# Mutating a minibinder against a GAF domain-containing protein

The target is a GAF domain-containing protein from Zwartia.

Target sequence: MKDALNKKVQQLCHGVDEIAMALLERELLTINLFHPEQMELERLFSSNPQAYPTGGRKQKRGTAWGQHVLIDQKVFVGEGIDAIRQSFDDHETITRLGLQSIINIPITSDTHCLGTLNILMKHPKIRTEHIDTARQLGTLLRTGLLDLHCNTPK

Starting binder: MTTAEKLITLTERPARLLEIAAQIGEDYGPAAGDGEFSDAIASLSRKIDAHKARKMREVIEKGPDSDEDLA

Predicted structure:
């Protein structure tokens, strides 16, 4: 039962990733599930599993990024390598991959953050169109992440 | 692979995957029923169509029919 739900969510993630490749020229896309009691993120999907494998937990308690994206449920945009270095502790891997911009989209239902959609690109300039497209992709993910949180078979 | 098959491969996958994502969203129920989800699907579909049109123009301007010269 849970394996079938996870498989359906993975198919949705793959579809979102292919759209992002076409419309955003994403170089790296990840999708995280938010565990609010622990204030942790768990990677559900990665377009580059060798550099960013699925699973594991990253603690976000007490971070400015965690407050902004997970608690305040606001989009984060980092333009250029310096913005990424200031905000992320894995910046060395990001630099090695040639990534120069990031959009983090909180995936929300009502007043709750369910997870994040994270899109990294090689170009440093992020336009409003990029943000709009990323938000729309995040909206497609809401139902799948909500079902994982509720763990309710249908 | 023919030029027509290349064009189908380059342009159909994003639209097909958006349809799959929309179907998965409908299967999960009520969140798919709000206007935000419907608006997102409509907007993404328009953006995918524009992307496909750009790809088609690029293939045509490069001369895709000349690759099928059967001389």
């Amino acid at each position: 039962m849970k394996d079938a739900l996870n498989k359906k969510v993975q198919q949705l993630c793959h579809g979102v990733d292919e759209i992002a490749m076409a419309l955003l020229e994403r170089e790296l896309l990840t999708i995280n599930l938010f565990h609010p009691e622990q204030m942790e993120l768990e990677r559900l999907f990665s377009s580059n599993p060798q550099a960013y494998p699925t699973g594991g937990r990253k603690q976000k308690r007490g971070t400015a990024w965690g407050q902004h994206v997970l608690i305040d449920q606001k989009v984060f945009v980092g333009e250029g390598i310096d913005a990424i270095r200031q905000s992320f502790d894995d910046h060395e891997t990001i630099t090695r991959l040639g990534l120069q911009s990031i959009i983090n989209i909180p995936i929300t239902s009502d007043t709750h953050c369910l997870g994040t959609l994270n899109i990294l690109m090689k170009h440093p300039k992020i336009r409003t169109e990029h943000i709009d497209t990323a938000r729309q992709l995040g909206t497609l993910l809401r139902t799948g992440l909500l079902d994982l949180h509720c763990n309710t078979p249908k | 692979m023919t030029t027509a098959e290349k064009l189908i491969t380059l342009t159909e996958r994003p639209a097909r995957l958006l349809e799959i994502a929309a179907q998965i969203g409908e299967d999960y129920g009520p969140a798919a029923g709000d206007g935000e989800f419907s608006d997102a699907i409509a907007s993404l579909s328009r953006k995918i169509d524009a992307h496909k049109a750009r790809k088609m123009r690029e293939v045509i301007e490069k001369g895709p029919d000349s690759d099928e010269d059967l001389a």

All structures and binding effects here are model predictions, and experiments might show something different.

## L17F

What happens with an aromatic ring at binder position 17? Predicted affinity is about the same as for the starting design, our baseline, which stays in place. On the binder's first helix, leucine touches target G15 and E18. Phenylalanine keeps G15 and trades E18 for hydrophobic L12, I19 and L140, while binder Y28 loses target G144. The wider reach brings no clear benefit.

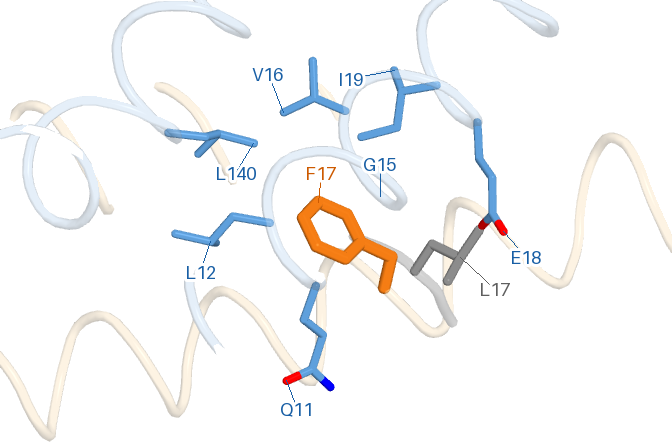
L17F near target G15, E18 and I19, with the old side chain gray, the new one orange and target residues blue. Each close-up shows one of several predicted models, with close polar atoms joined by dashes; the description keeps to bonds found in a majority of the models.

## I48Y

How does tyrosine fare on the second helix? I48Y is expected to reduce affinity and is dropped. Isoleucine rests against target I19 and L23, whereas tyrosine meets A22 and L23, and binder Y28 again loses G144. The large, polar-tipped ring may fit this nonpolar patch poorly.

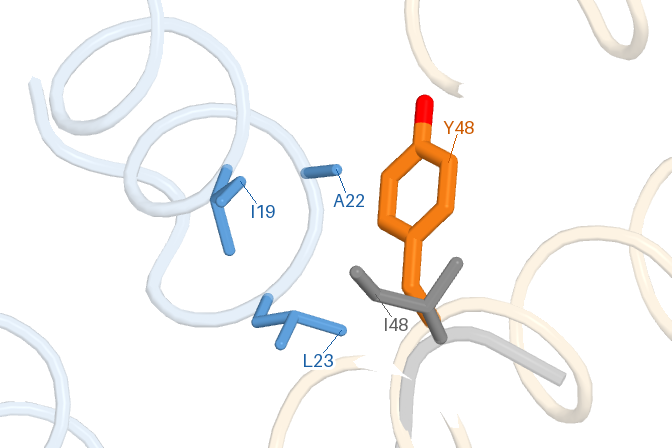
I48Y beside target I19, A22 and L23.

## L17I + I24T

What do two substitutions on the first helix do? This variant is less likely to bind, by the model, so the baseline stands. Binder I17 keeps target G15 and exchanges E18 for I19. At position 24, isoleucine's contact with target L12 disappears with the smaller, more polar threonine. That loss is a plausible cause, though the mutations are not tested separately.

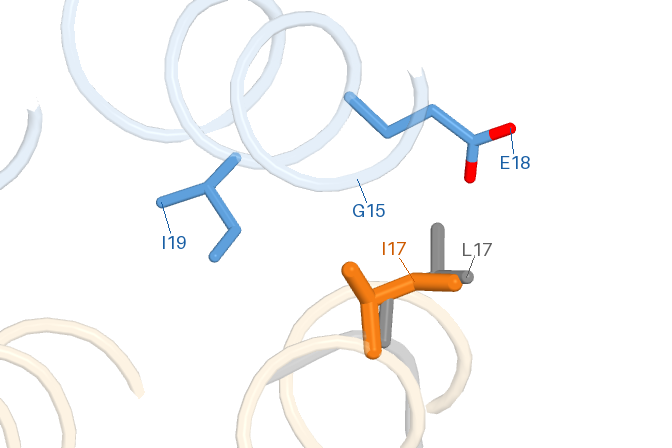
L17I beside target G15, E18 and I19.

## S43N + L44Q

How do neighboring amides affect the second helix? Predicted affinity decreases sharply, and both are discarded. In the baseline, binder S43 hydrogen-bonds to target Q136, and L44 nestles against Q136, L137 and L140. The model cannot place the variant reliably, so its contacts are unknown. Burying polar glutamine against leucines could be costly, but S43N may also contribute.

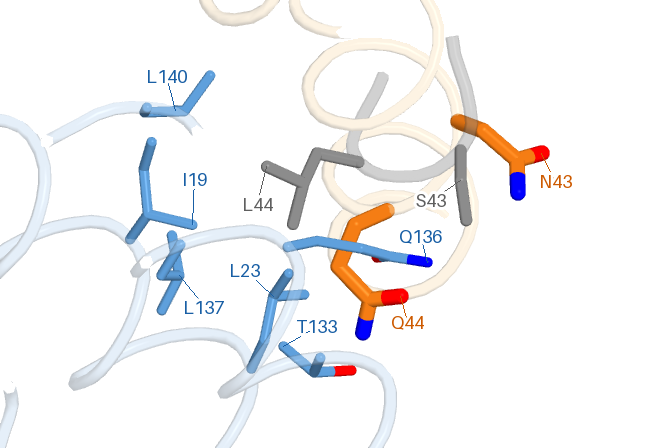
S43N + L44Q laid onto the baseline's pose, near target Q136, L137 and L140.

## I24S + F37H

What follows when two hydrophobic residues turn polar? The pair is expected to reduce affinity and is not kept. Binder S24 gives up target L12 and hydrogen-bonds to T143, while H37, on the second helix, touches target L140 as phenylalanine did. Binder Y28 gains a hydrogen bond to target D147 but loses G144. The new bonds apparently do not repay the lost hydrophobic character.

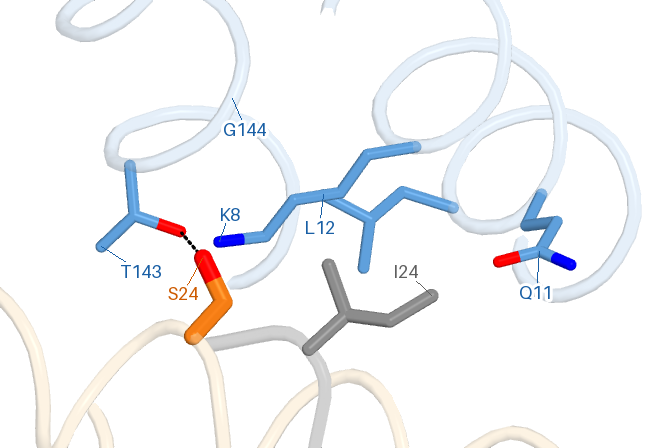
I24S near target L12 and T143.

## E36M + S45V

And if two polar residues on the second helix turn hydrophobic? Predicted affinity increases, making this the new baseline. Binder E36 lay against target T139 and formed a salt bridge with R142, but methionine only grazes them. Neither serine nor valine at 45 holds a lasting contact with the target. Binder I24 picks up target G15, yet the contacts offer little explanation for the gain.

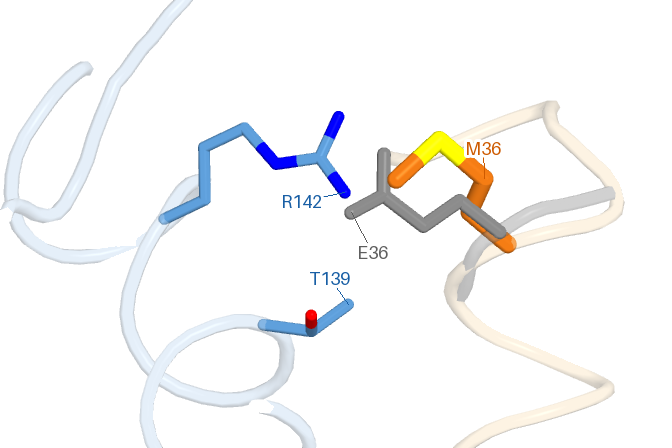
E36M beside target T139 and R142.

## M36E + K52Y

What about restoring the glutamate while adding a tyrosine? The variant is more likely to bind, by the model, and becomes the baseline, with V45 retained. Binder E36 recovers target T139 and the R142 salt bridge. Farther along the helix, Y52 reaches target A22, which lysine did not engage. Binder H51 switches from packing against A22 to hydrogen-bonding with its backbone, and Y28 loses a backbone hydrogen bond to target K8. Either mutation, or both, could be responsible.

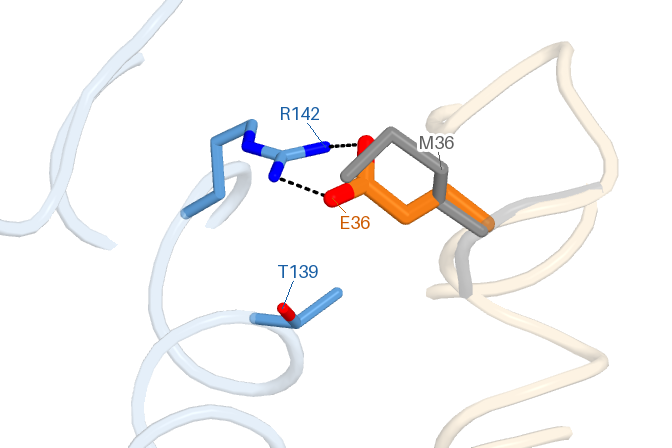
M36E beside target T139 and R142.

## K47R

Does the choice of positive residue at 47 matter? Predicted affinity is essentially unchanged, so lysine stays. On the second helix, both side chains lie against target L23 and hydrogen-bond to T133 and Q136, with arginine also packing against T133. Both offer a long nonpolar stem and a hydrogen-bonding tip, which may make them interchangeable.

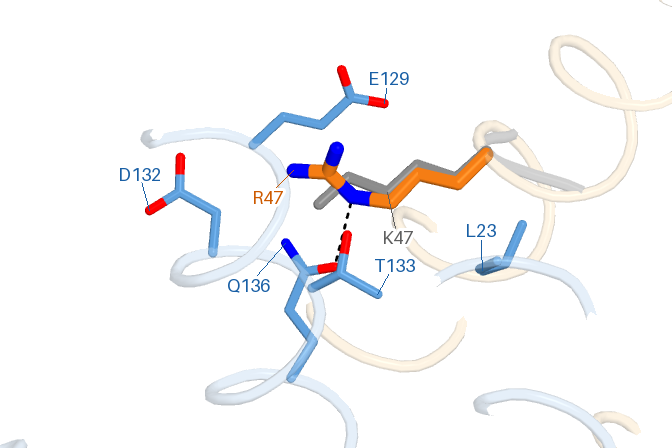
K47R near target L23, T133 and Q136.

## K47R + A71T

What if that arginine comes with a mutation at the binder's C-terminus? No real change in affinity is expected, and neither is adopted. R47 repeats its contacts with target L23, T133 and Q136, while position 71 stays out of the interface as either residue. Since K47R alone is neutral, A71T appears neutral too.

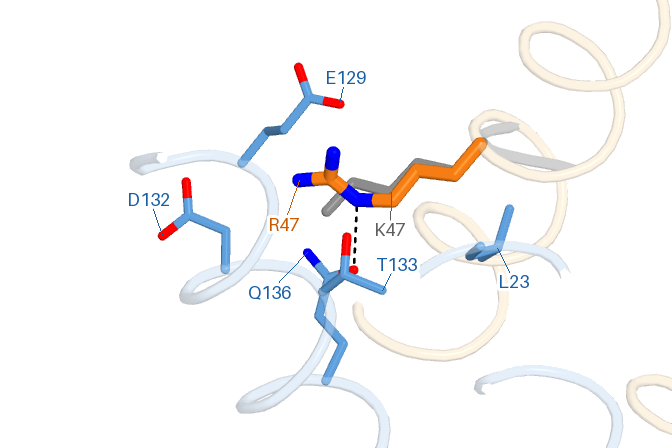
K47R, from the variant with A71T, near target L23, T133 and Q136.

## I24T + Y52L

How does threonine at 24 combine with leucine at 52? This variant is much less likely to bind, by the model, and is set aside. In this baseline, binder I24 touches target L12, G15 and L140, and threonine keeps the leucines but loses G15. L52 lacks tyrosine's contact with target A22, and binder H51's backbone hydrogen bond to A22 goes too. Weaker packing on both helices may add up.

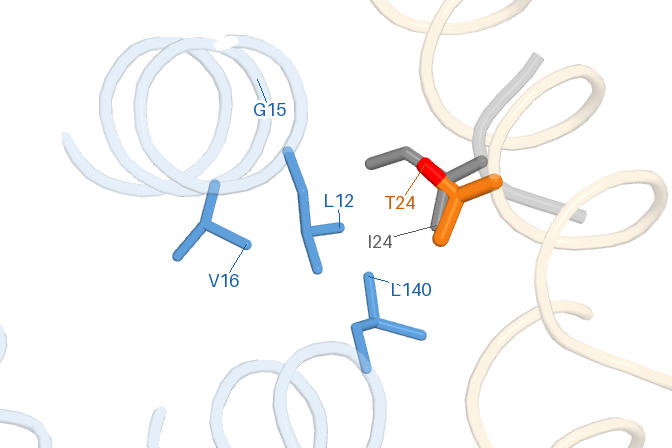
I24T near target L12, G15 and L140.

## L44H

What does histidine do at position 44? It is expected to reduce affinity greatly, so leucine remains. Histidine still touches target Q136, L137 and L140 and adds a hydrogen bond to the backbone of T133, while binder I24 loses L140. This lone mutation suggests that a polar ring is a poor substitute for leucine here, even when the contacts persist. It also fits the earlier suspicion about L44Q.

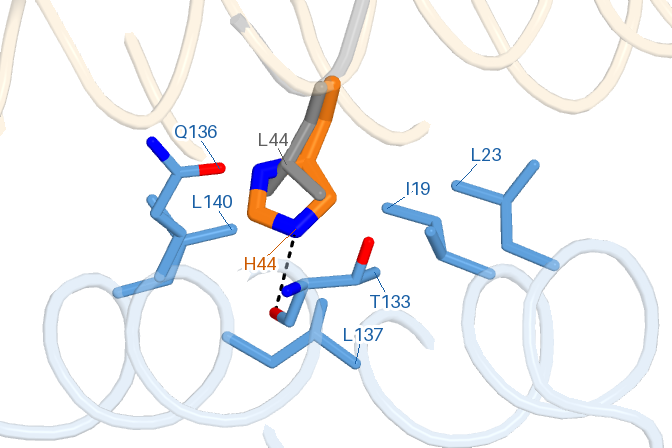
L44H among target T133, Q136, L137 and L140.

## I20S + D27W

What comes of shrinking one residue on the first helix and enlarging another? Predicted affinity decreases, and the baseline holds. Binder I20 covers target G15, E18 and I19, but serine offers only a hydrogen bond to E18. W27 keeps aspartate's contact with target K8 and adds Q11, and binder I48 and H51 gain packing against target I19 and A22, respectively. Lost bulk at 20 could be the cost, as could removing a negative charge near K8.

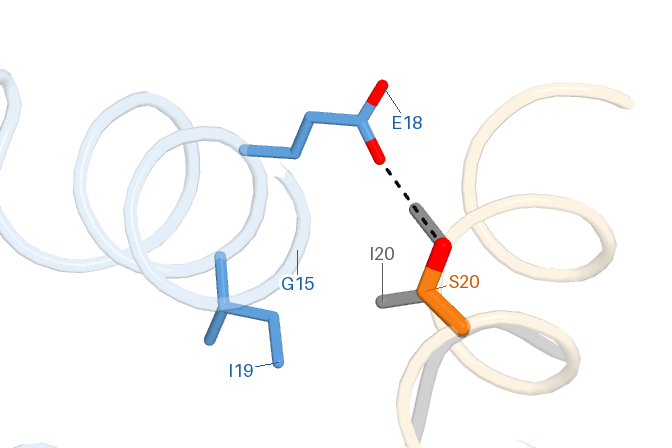
I20S beside target G15, E18 and I19.

## P14R

What is the effect of replacing a proline in the first helix? P14R is expected to enhance affinity and joins the baseline. Neither residue makes a consistent contact with the target. Elsewhere, binder H51 gains packing against target A22 and I24 loses G15, shifts that do not readily explain the result. Proline lacks a backbone NH for helical hydrogen bonding, so arginine may help by steadying the helix.

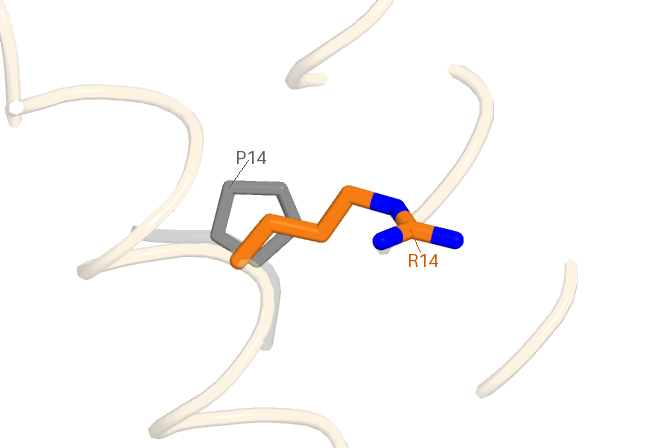
P14R, with no target residue close enough to be drawn.

## I20H

How does histidine compare with isoleucine at 20? Predicted affinity holds about level, and I20 stays. Histidine keeps target G15 and E18 but loses I19, while binder I24 regains G15. This position seems to tolerate polarity, at least in a side chain large enough to pack.

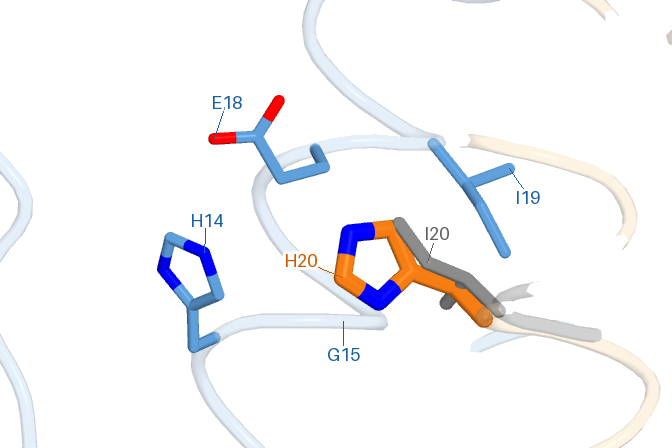
I20H near target G15, E18 and I19.

## F37M

What does a flexible chain do in place of the ring at 37? The variant is about as likely to bind, by the model, so the baseline keeps F37. Methionine lies against target L140 just as phenylalanine does, suggesting that nonpolar bulk matters more than aromaticity.

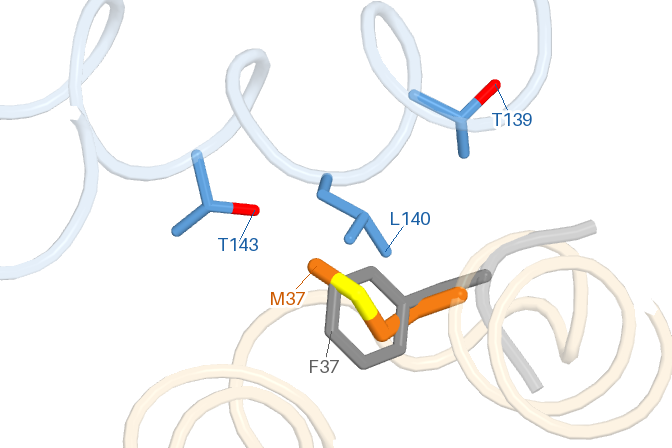
F37M near target T139, L140 and T143.

## I20V + I48V

And trimming two isoleucines to valine? Expected affinity hardly moves, and the baseline is unchanged. Binder V20 keeps target G15 and I19 but loses E18, V48 touches L23 as I48 does in this baseline, and binder I24 regains G15. Slightly smaller hydrophobic residues appear sufficient at both sites.

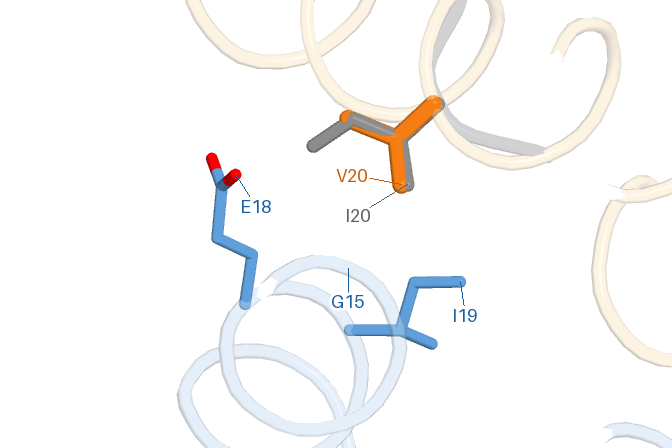
I20V beside target G15, E18 and I19.

## The resulting design

The best design is P14R + S45V + K52Y, which the model places confidently and rates far more likely to bind than the start.

Final binder: MTTAEKLITLTERRARLLEIAAQIGEDYGPAAGDGEFSDAIASLVRKIDAHYARKMREVIEKGPDSDEDLA

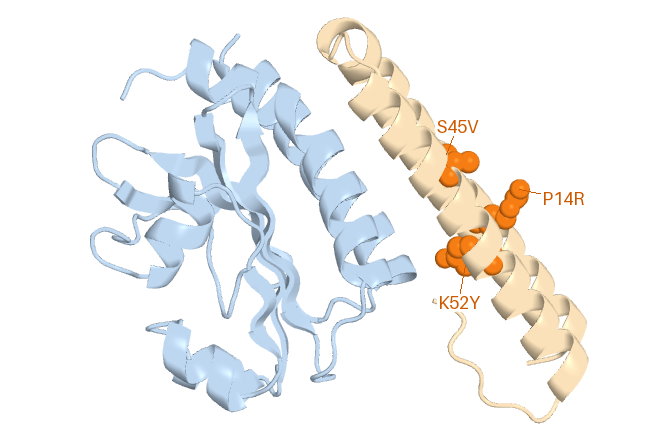
The final complex, with the target pale blue, the binder pale orange and side chains that differ from the start as orange spheres.

## What this target wants

The predictions favor a hydrophobic center, with binder L44 against target L137 and L140, I24 against L12 and L140, F37 and I41 against L140, and I48 against L23. Leucine at 44 has the strongest support. Every variant with a polar residue at 24 or 44 has lower predicted affinity, though only L44H is tested alone. Methionine serves at 37, and position 48 accepts valine but disfavors tyrosine. Positions 17 and 20, near target E18 and I19, are more forgiving, taking phenylalanine at 17 and histidine or valine at 20.

Around that center, the modelled interface uses binder D34 and E36 to pair with target R142, R16 to pair with E18, S43 to hydrogen-bond to Q136, and lysine or arginine at 47 to reach T133 and Q136. Of these, E36 appears dispensable, at least alongside V45.

The predictions also favor arginine over proline at 14 and, less certainly, V45 and Y52, although none holds a steady target contact in the final model. Above all, they argue against giving up hydrophobic side chains at the center in exchange for hydrogen bonds.